# An antibody Fv against thioredoxin, side chain by side chain

Our target is a thioredoxin from an unclassified member of the Armatimonadota: MSNPIIQLTTANFKSEVLDNETPILIDFWAPWCGPCRAMKPILAEVAETVAGKARIAQLNVDDEPEIASIFGISSIPTCYLMKGNRALTSFTGVLPPGEVASRILAKVDTV

Our starting binder is an antibody Fv, with heavy and light variable domains: VH: QVQLVQSGGGLVKPGGSLRLSCAASGFDTELARLSWIRQAPGKGLEWVSDIRYIPNLIEYADFVKGRLTISRDNVKNSMYLHMNSLRVEDTAVYYCARFYVPSAVWGQGTLVTVSA VL: EIVMTQSPGTLSLSPGETATLSCRASQMIDGFFLAWYQQRRGQAPRLLIYGASSRTTDTPDRFRGSGSGTDFILTISRLEPEDFAVYYCQYYDLHLSTFGQGTKLEIK

This is the structural model for those sequences.
């Protein structure tokens, strides 16, 4: 079951996040952010673990400042787990893949 | 061009009701943080309320106390301020605004006058 | 609750001079959420500075924002007649939006 990491932009944000009922974890990052680069391999592992229950995405705050502003992103990396327009949980900083997956699964299994 | 166009103000008596409208063009209100800010005659700016569709969040200033409610309409790409139980101290110019880095857009302002 | 206090309340200067406007937060804040607005008589406010120090594309370079923590400054060099207006600082994060009470910059 494939669960590729989605690259979010302002152009696809509505269709990928708002118009899709499947939960999505959004990693807000930037290329100049050292800790953010550590998140990509973590998120690839998490994507395998949560396949079929949640999607994984990244949003570059330098390229998409308008979306970052709506979420009030002041430090990176920051992740939001979204279902439609609802934020199910959020966290800042790098976490181990098991911890990220656990936080996702805890929220997607509650209606 | 990004614009916010306001309507719906006027004169009402204390205890009355009004609905203020803020129509957006040039951007999708689903992807925006929209605010109501008011300014009493000769006074400073006072935040009233914010609405975001994503993440879904509505915030009010403490003085609102349930008398003013904010809403949005995706089809009309518009935001509203529903005003109830109005008091003389609610007399002000009401602005709608879109806040985001690196810019902000303000409506032209709508005067609400509450007097007996 | 975060309170933004501006000083002075009124500043009387002549064109060509330099204005220094202060905005103090009641507690430490992230300057990323600090903005400055100009409101000319009879107009809606307009954004000048965001992130404490970044100018919008429409803001002349004579406007400079600085500061951090609890203390923020807007400096306006080489005052032009159109700069005589009221200035507000704003703090806004995910949940809060609050304005200072304003500084009126008037012509002497």
């Amino acid at each position: 079951m494939s669960n590729p990491i989605i690259q979010l932009t302002t152009a696809n944000f509505k269709s990928e996040v708002l118009d899709n009922e499947t939960p999505i974890l959004i990693d807000f990052w930037a290329p100049w952010c050292g800790p953010c680069r550590a998140m990509k391999p973590i998120l690839a592992e998490v994507a395998e673990t949560v396949a079929g229950k949640a999607r994984i995405a990244q949003l570059n705050v330098d390229d998409e400042p308008e979306i970052a502003s709506i979420f009030g992103i002041s430090s990176i990396p920051t992740c939001y787990l979204m279902k439609g327009n609802r934020a199910l949980t959020s966290f800042t900083g790098v976490l181990p893949p098991g911890e990220v997956a656990s936080r996702i699964l805890a929220k997607v299994d509650t209606v | 061009q990004v614009q916010l166009v306001q309507s719906g103000g006027g004169l009402v008596k204390p205890g009355g009701s009004l609905r203020l409208s803020c129509a957006a063009s040039g951007f999708d209100t689903e992807l925006a943080r929209l605010s109501w800010i008011r300014q009493a005659p000769g006074k400073g700016l006072e935040w009233v309320s914010d609405i975001r569709y994503i993440p879904n969040l509505i915030e009010y200033a403490d003085f609102v106390k349930g008398r003013l409610t904010i809403s949005r309409d995706n089809v009309k790409n518009s935001m509203y301020l529903h005003m109830n139980s109005l008091r003389v101290e609610d007399t002000a110019v009401y602005y709608c605004a879109r806040f985001y880095v690196p810019s902000a857009v303000w409506g032209q302002g709508t005067l609400v006058t509450v007097s007996a | 609750e975060i309170v933004m206090t501006q000083s002075p309340g009124t500043l009387s200067l002549s064109p060509g001079e330099t204005a220094t406007l202060s905005c103090r937060a009641s507690q430490m804040i992230d300057g990323f959420f600090l903005a400055w607005y100009q409101q000319r008589r009879g107009q809606a406010p307009r954004l000048l500075i965001y992130g404490a120090s970044s100018r919008t594309t429409d803001t002349p370079d004579r406007f400079r924002g600085s500061g951090s923590g609890t203390d923020f400054i807007l400096t306006i060099s080489r005052l032009e007649p159109e700069d005589f207006a009221v200035y507000y600082c704003q703090y806004y994060d995910l949940h809060l939006s609050t304005f200072g009470q304003g500084t009126k910059l008037e012509i002497k």

On the target, the site takes in a helical stretch carrying F13, K14, L18 and D19, and another running from P65 to F71. Beside them lie the G72 to S74 loop, strand residues Y80, M82 and R86, and loop residue N85. The binder's CDR-H2 settles against target F13, L18, I70, F71, M82 and N85. Around it, CDR-H1 reaches target K14, CDR-H3 meets target E66, and CDR-L1 rests on target I73 and S74.

Every structure and binding outcome here comes from a computer prediction, and none has been measured. Residues are numbered sequentially along each chain, with the binder's marked heavy or light. Each trial is compared with the parent sequence, the best design up to that point.

## The light chain's edge and CDR-H1

We begin with light F33→Y, where the phenylalanine rests against target S74. The ranking hardly moves, and we keep the parent sequence. Tyrosine preserves that packing and adds hydrogen bonds to target S74 and the backbone of target G72. Perhaps these bonds only repay the cost of taking polar groups out of water.

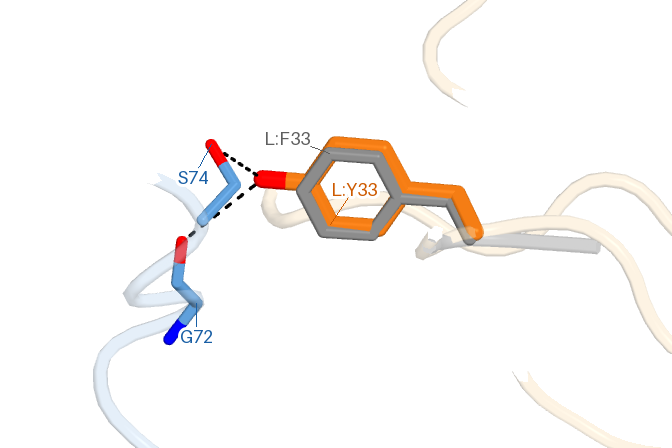
Light F33→Y, with the old side chain in gray, the new one in orange, and target G72 and S74 in blue. In every panel, a dashed line is a polar contact in that particular model; only those that persist from model to model count as bonds in the text.

Trial 2 combines heavy L31→F/N56→Q/V101→I. Heavy L31 lies against target F13, heavy N56 shares a backbone hydrogen bond with target N85, and heavy V101 grazes target P65, E66 and S69. The variant ties with the parent sequence and is set aside. Heavy F31 now meets target L18, while heavy I101 only brushes target S69. Glutamine keeps the bond at heavy 56, as we might expect for one made by the main chain.

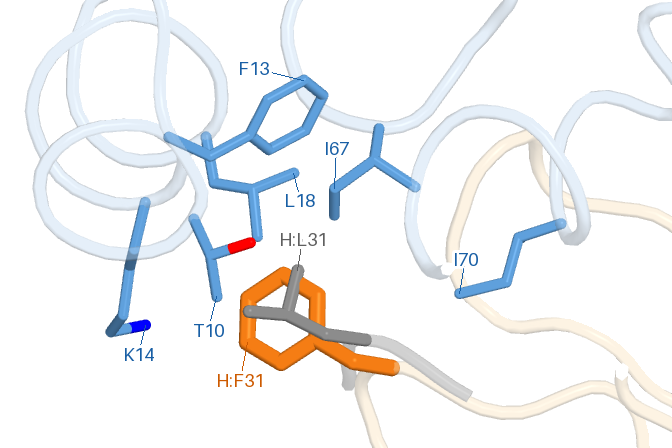
Heavy L31→F, shown with target residues including F13, K14 and L18.

## Around target K14, L18 and N85

Trial 3 brings together heavy E30→L/Y53→L and light L94→E. Heavy E30 forms a salt bridge with target K14. Heavy Y53 lies against target L18 and N85, with a backbone hydrogen bond to the latter, and light L94 skims target I70, F71, G72 and Y80. This combination ranks far lower, and it cannot be placed reliably on the target. Losing the salt bridge, removing the ring or putting a charge near hydrophobic residues could each be responsible.

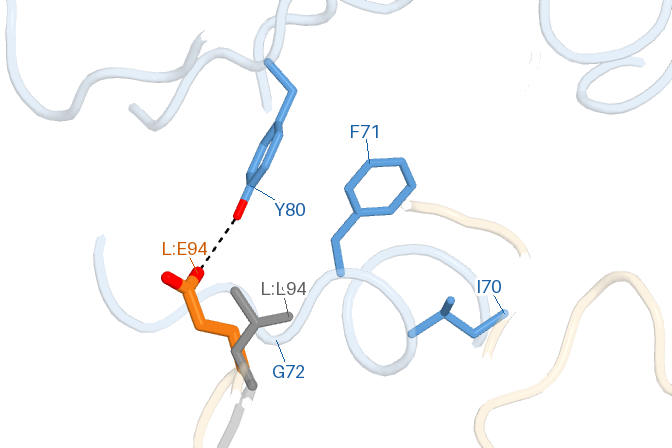
Light L94→E beside target I70, F71, G72 and Y80.

Now take heavy Y53→K alone, replacing the ring that covers target L18 and N85. The change is predicted to diminish binding sharply, and no dependable pose emerges. A positive charge may be unwelcome at a site containing target K14 and R86, although we have no contacts to check that against.

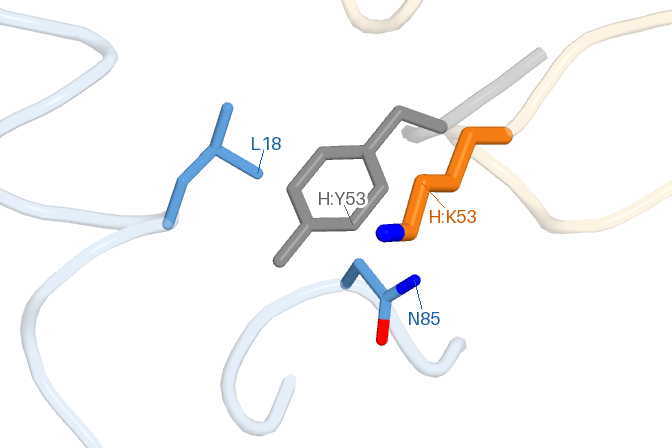
Heavy Y53→K with target L18 and N85.

What about heavy Y53→G, which takes the side chain away from target L18 and N85 altogether? It underperforms in silico, though less severely than lysine. Glycine makes only glancing contact with target N85, and heavy E30 picks up contact with target L18. That apparently falls short of replacing the surface the tyrosine covers.

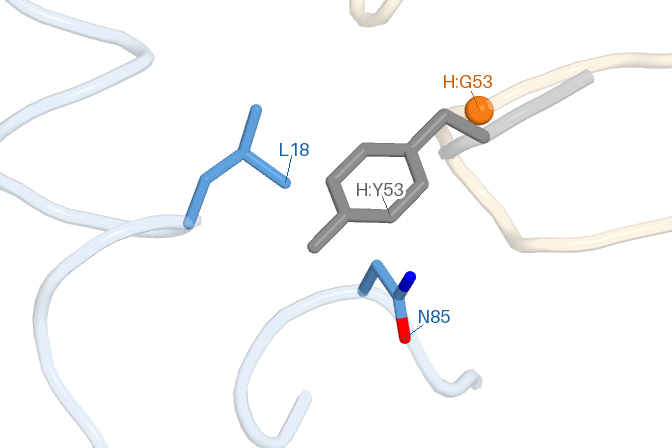
Heavy Y53→G with target L18 and N85.

## The hydrophobic patch and its rim

Trial 6 joins heavy P55→G with light F32→T/Y92→L. Heavy P55 sits on target I70 and F71, light F32 lies against target I73 and S74, and light Y92 just reaches target S69. The result is far inferior by the score, with no trustworthy bound arrangement. Smaller side chains and a looser CDR-H2 are plausible causes, but we cannot separate the three changes.

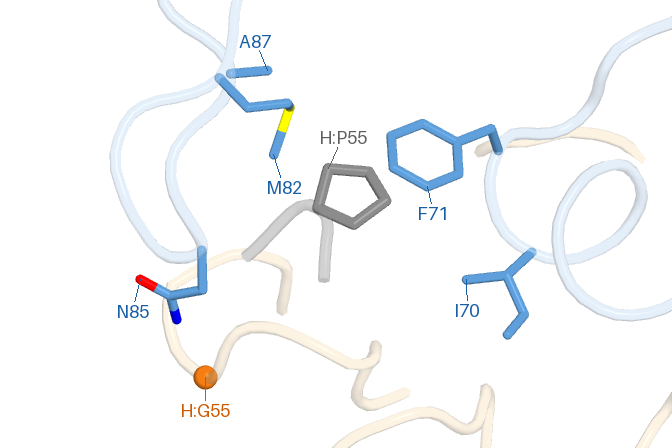
Heavy P55→G, laid onto the parent sequence's pose, with target I70, F71, M82, N85 and A87.

Next comes heavy D28→V, at a CDR-H1 aspartate that scarcely contacts target K14. The variant is predicted to bind much worse, and its placement becomes uncertain. So faint a contact does not explain so large a loss. The aspartate might support the loop's shape, or attract the lysine from a distance.

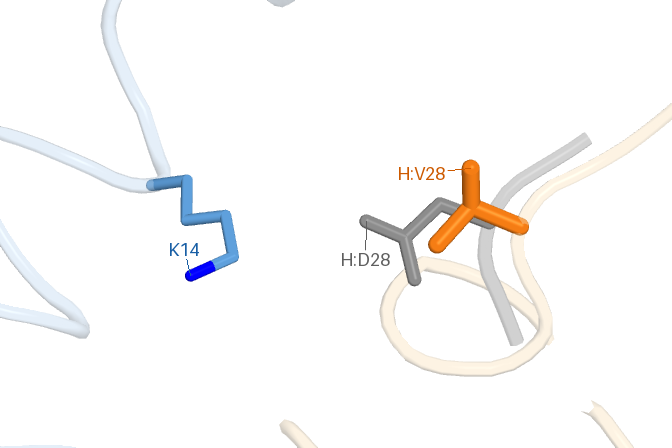
Heavy D28→V near target K14.

In trial 8, heavy F99→Q replaces a CDR-H3 ring that brushes target S69. Predicted binding is essentially unchanged, so our parent sequence is still the starting design. Glutamine finds no lasting contact with the target, which suggests that the ring contributes little there.

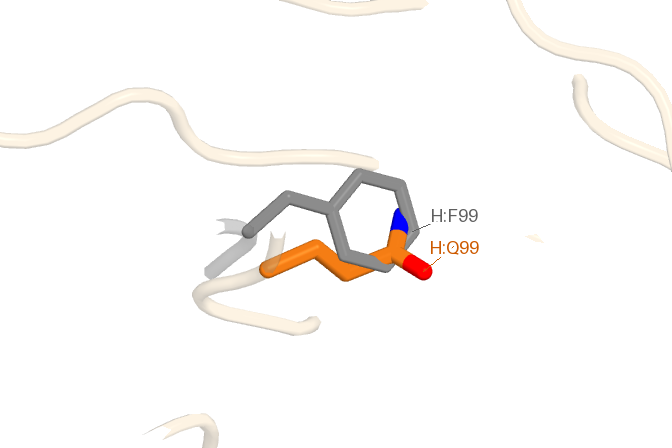
Heavy F99→Q, with no target residue close enough to be drawn.

Trial 9 is heavy I54→V, which trims one carbon from a side chain nestled among target F13, L18, F71, M82 and N85. It ranks far higher and becomes the parent sequence. Valine keeps all those neighbors except target M82, and elsewhere heavy R98 gains a salt bridge with target E66. One reading is that the smaller hydrophobic group fits this patch more comfortably, letting the binder settle a little differently.

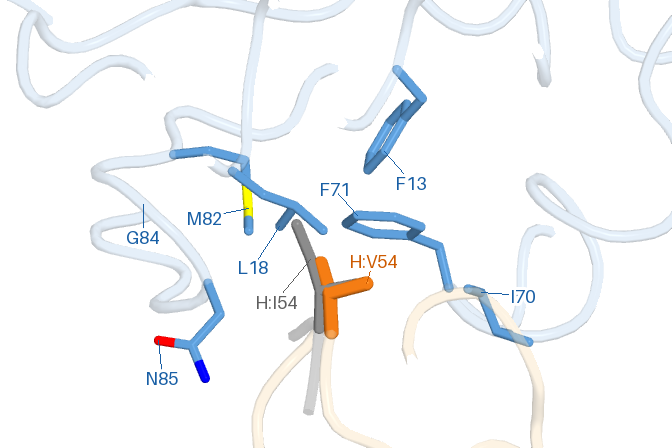
Heavy I54→V amid target residues including F13, L18, F71, M82 and N85.

On that background we have heavy P55→L/F99→M/V101→T. Here heavy P55 contacts target F71, while heavy F99 and V101 lightly touch target S69 and E66, respectively. The trio is predicted to boost binding, and all three changes carry forward.

Heavy L55 spreads across target I70, F71, Y80 and M82, and its backbone hydrogen-bonds to that of target N85. Unlike proline, leucine has a backbone NH to offer, which may help. Heavy T101 hydrogen-bonds to target E66, and heavy M99 has no stable partner on the target. Nearby, heavy V54 trades target N85 for I70, heavy L31 and Y100 lose packing, and heavy E30 approaches the like-charged target D19. The leucine looks influential, but this trial alone cannot assign credit.

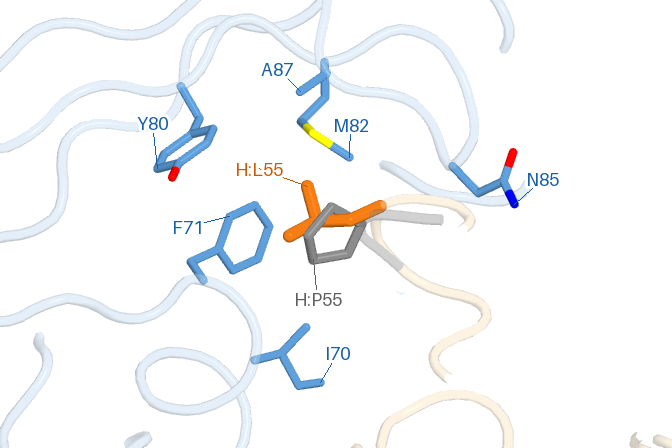
Heavy P55→L with target I70, F71, Y80, M82, N85 and A87.

Trial 11, heavy L55→V, shortens the side chain spanning target I70, F71, Y80 and M82. It underperforms by a wide margin in silico, so leucine stays. Valine retains target F71 and M82 and the backbone bond to target N85, but no longer reaches target I70 or Y80. Contacts also shift in CDR-H1 and CDR-H3. Reach seems to matter here: valine suits heavy 54, yet appears too short just next door.

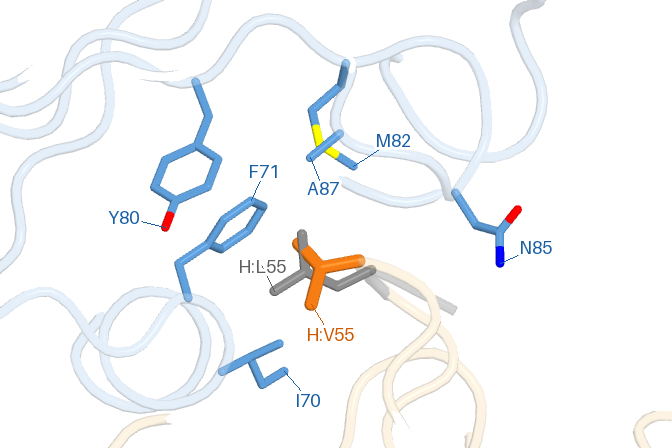
Heavy L55→V with target I70, F71, Y80, M82, N85 and A87.

## The surfaces at target E66 and N85

Heavy T101→V restores the original residue, removing a hydroxyl from a position that hydrogen-bonds to target E66. The two versions rank about level, and the parent sequence keeps threonine. Valine still leans on target E66 without the bond, so that bond is unlikely to account for the gain in trial 10.

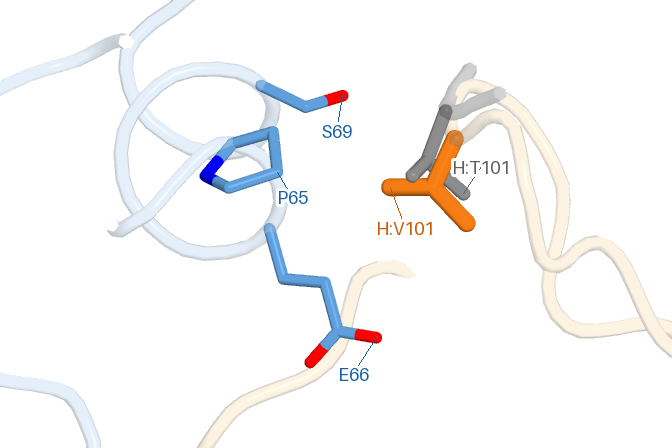
Heavy T101→V beside target P65, E66 and S69.

With heavy Y53→E, an acid replaces the ring lying against target L18 and N85. The variant is neither superior nor inferior by the score, and tyrosine remains. Glutamate gives up target L18, but keeps the backbone hydrogen bond to target N85 and adds another hydrogen bond to that residue. Polar contact may therefore compensate for lost packing. Bear in mind that we saw lysine here on a different parent sequence.

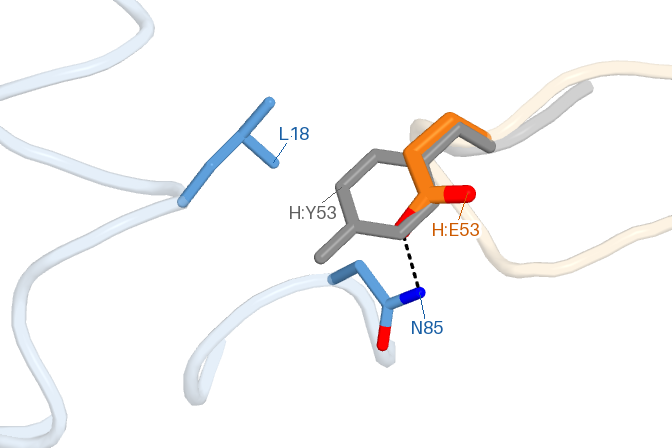
Heavy Y53→E with target L18 and N85.

Trial 14 is heavy P102→F, at a CDR-H3 proline with no persistent target contact. It outperforms the parent sequence in silico and takes its place. The new ring lies against target P65 and E66, and heavy Y100 now packs along target E66, S69 and I70. In exchange, heavy T101 loses its bond to target E66, heavy L55 leaves target I70, and heavy L31 leaves target I67. Broader coverage of this helix probably outweighs those losses.

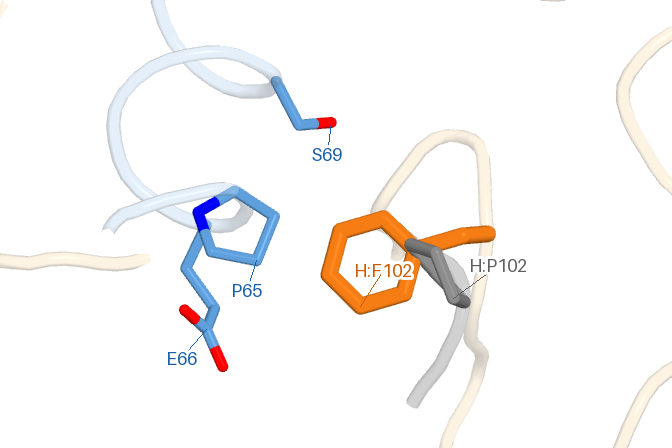
Heavy P102→F beside target P65, E66 and S69.

## CDR-L3 and CDR-H2

Across on the other chain, light Y92→S removes a ring that has no regular contact with the target in this parent sequence. The ranking holds steady, and the change is not adopted. Serine does not engage the target either, though heavy T101 gains a hydrogen bond to target S69. This position seems peripheral to the interface.

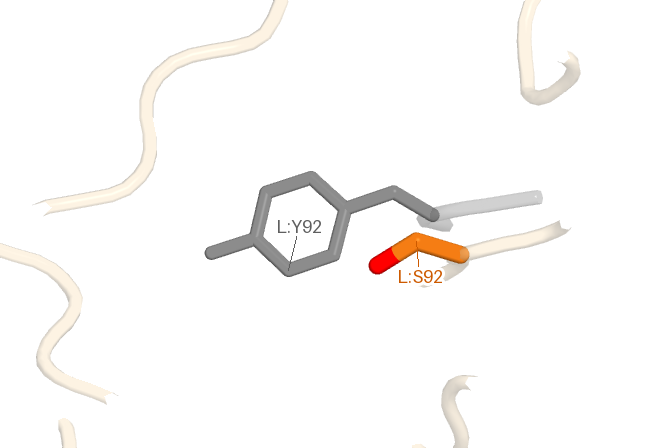
Light Y92→S, with no target residue near enough to appear.

Light L94→M exchanges a leucine that now rests on target F71 for a more flexible side chain. Predicted binding is comparable, so we stay with leucine. Methionine meets the same target ring, and presumably either hydrophobic residue can fill this space.

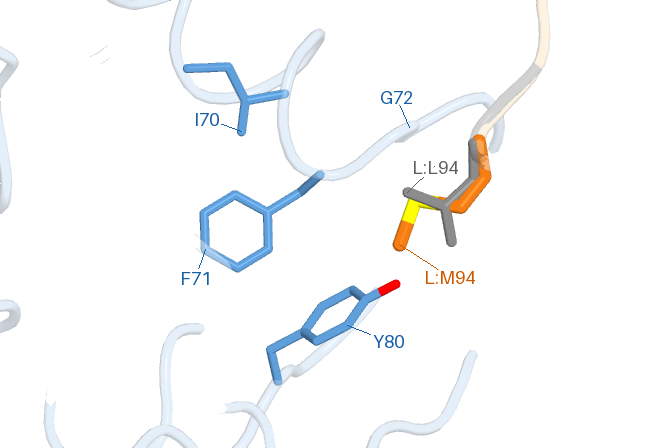
Light L94→M with target I70, F71, G72 and Y80.

Trial 17 applies heavy Y53→G to the current parent sequence, where tyrosine still covers target L18 and N85 and makes its backbone bond to the latter. The variant ranks far lower and is dropped. Glycine holds no consistent contact, and heavy L55 loses both its packing against target Y80 and its backbone bond to target N85. The penalty exceeds that in trial 5, perhaps because a flexible glycine now unsettles the leucine's contacts as well.

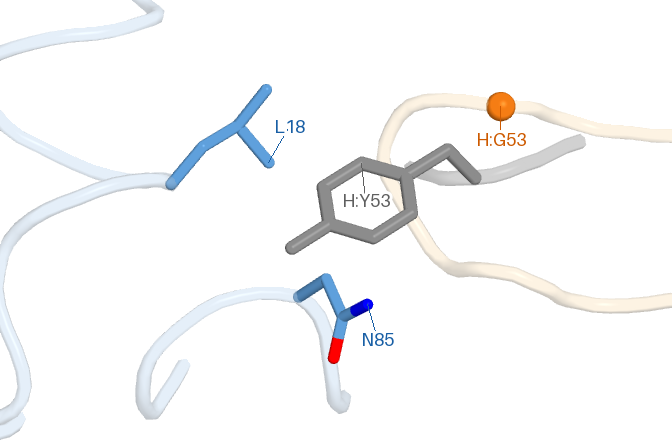
Heavy Y53→G in trial 17, with target L18 and N85.

## The whole interface

The best design overall comes from trial 14 and carries heavy I54→V/P55→L/F99→M/V101→T/P102→F, with the light chain unchanged. It is predicted to bind far better than the starting design, and its interface is modelled with confidence.

Here is its sequence: VH: QVQLVQSGGGLVKPGGSLRLSCAASGFDTELARLSWIRQAPGKGLEWVSDIRYVLNLIEYADFVKGRLTISRDNVKNSMYLHMNSLRVEDTAVYYCARMYTFSAVWGQGTLVTVSA VL: EIVMTQSPGTLSLSPGETATLSCRASQMIDGFFLAWYQQRRGQAPRLLIYGASSRTTDTPDRFRGSGSGTDFILTISRLEPEDFAVYYCQYYDLHLSTFGQGTKLEIK

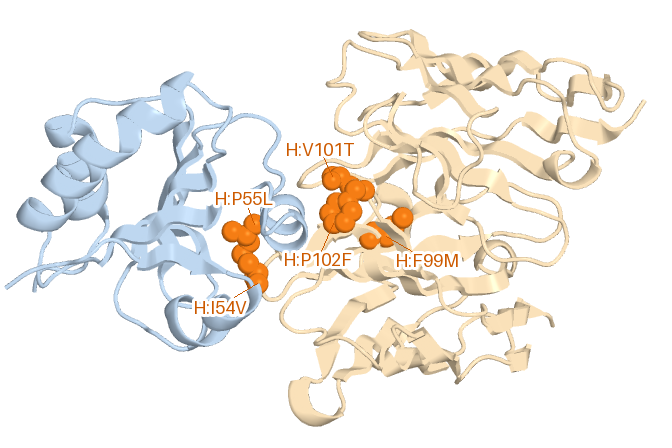
The whole final complex, with the target in pale blue, the binder in pale orange, and side chains that differ from the start as orange spheres.

So what does this target want? Above all, the predictions favor a closely fitted CDR-H2. Heavy 54 does well with a compact valine against target F13, L18, I70 and F71, while heavy 55 prefers leucine's longer reach across target F71, Y80 and M82. Backbone hydrogen bonds from heavy 53, 55 and 56 tie this loop to target N85. At heavy 53, a side chain that engages that asparagine is favored, whether tyrosine or glutamate.

Around this core, the predictions favor aromatic rings at heavy 100 and 102, covering the target helix from P65 to I70. Heavy E30 pairs with target K14, light D30, F32 and F33 meet the target loop around S74, and leucine or methionine at light 94 covers target F71. Heavy 99, heavy 101 and light 92 appear more tolerant.

The changes to avoid, by these predictions, are glycine or lysine at heavy 53, valine at heavy 55, and valine in place of heavy D28, however marginal that aspartate looks. Extra hydrogen bonds at the rim bring little by themselves, and the computed gains go with hydrophobic side chains sized to the surface they meet.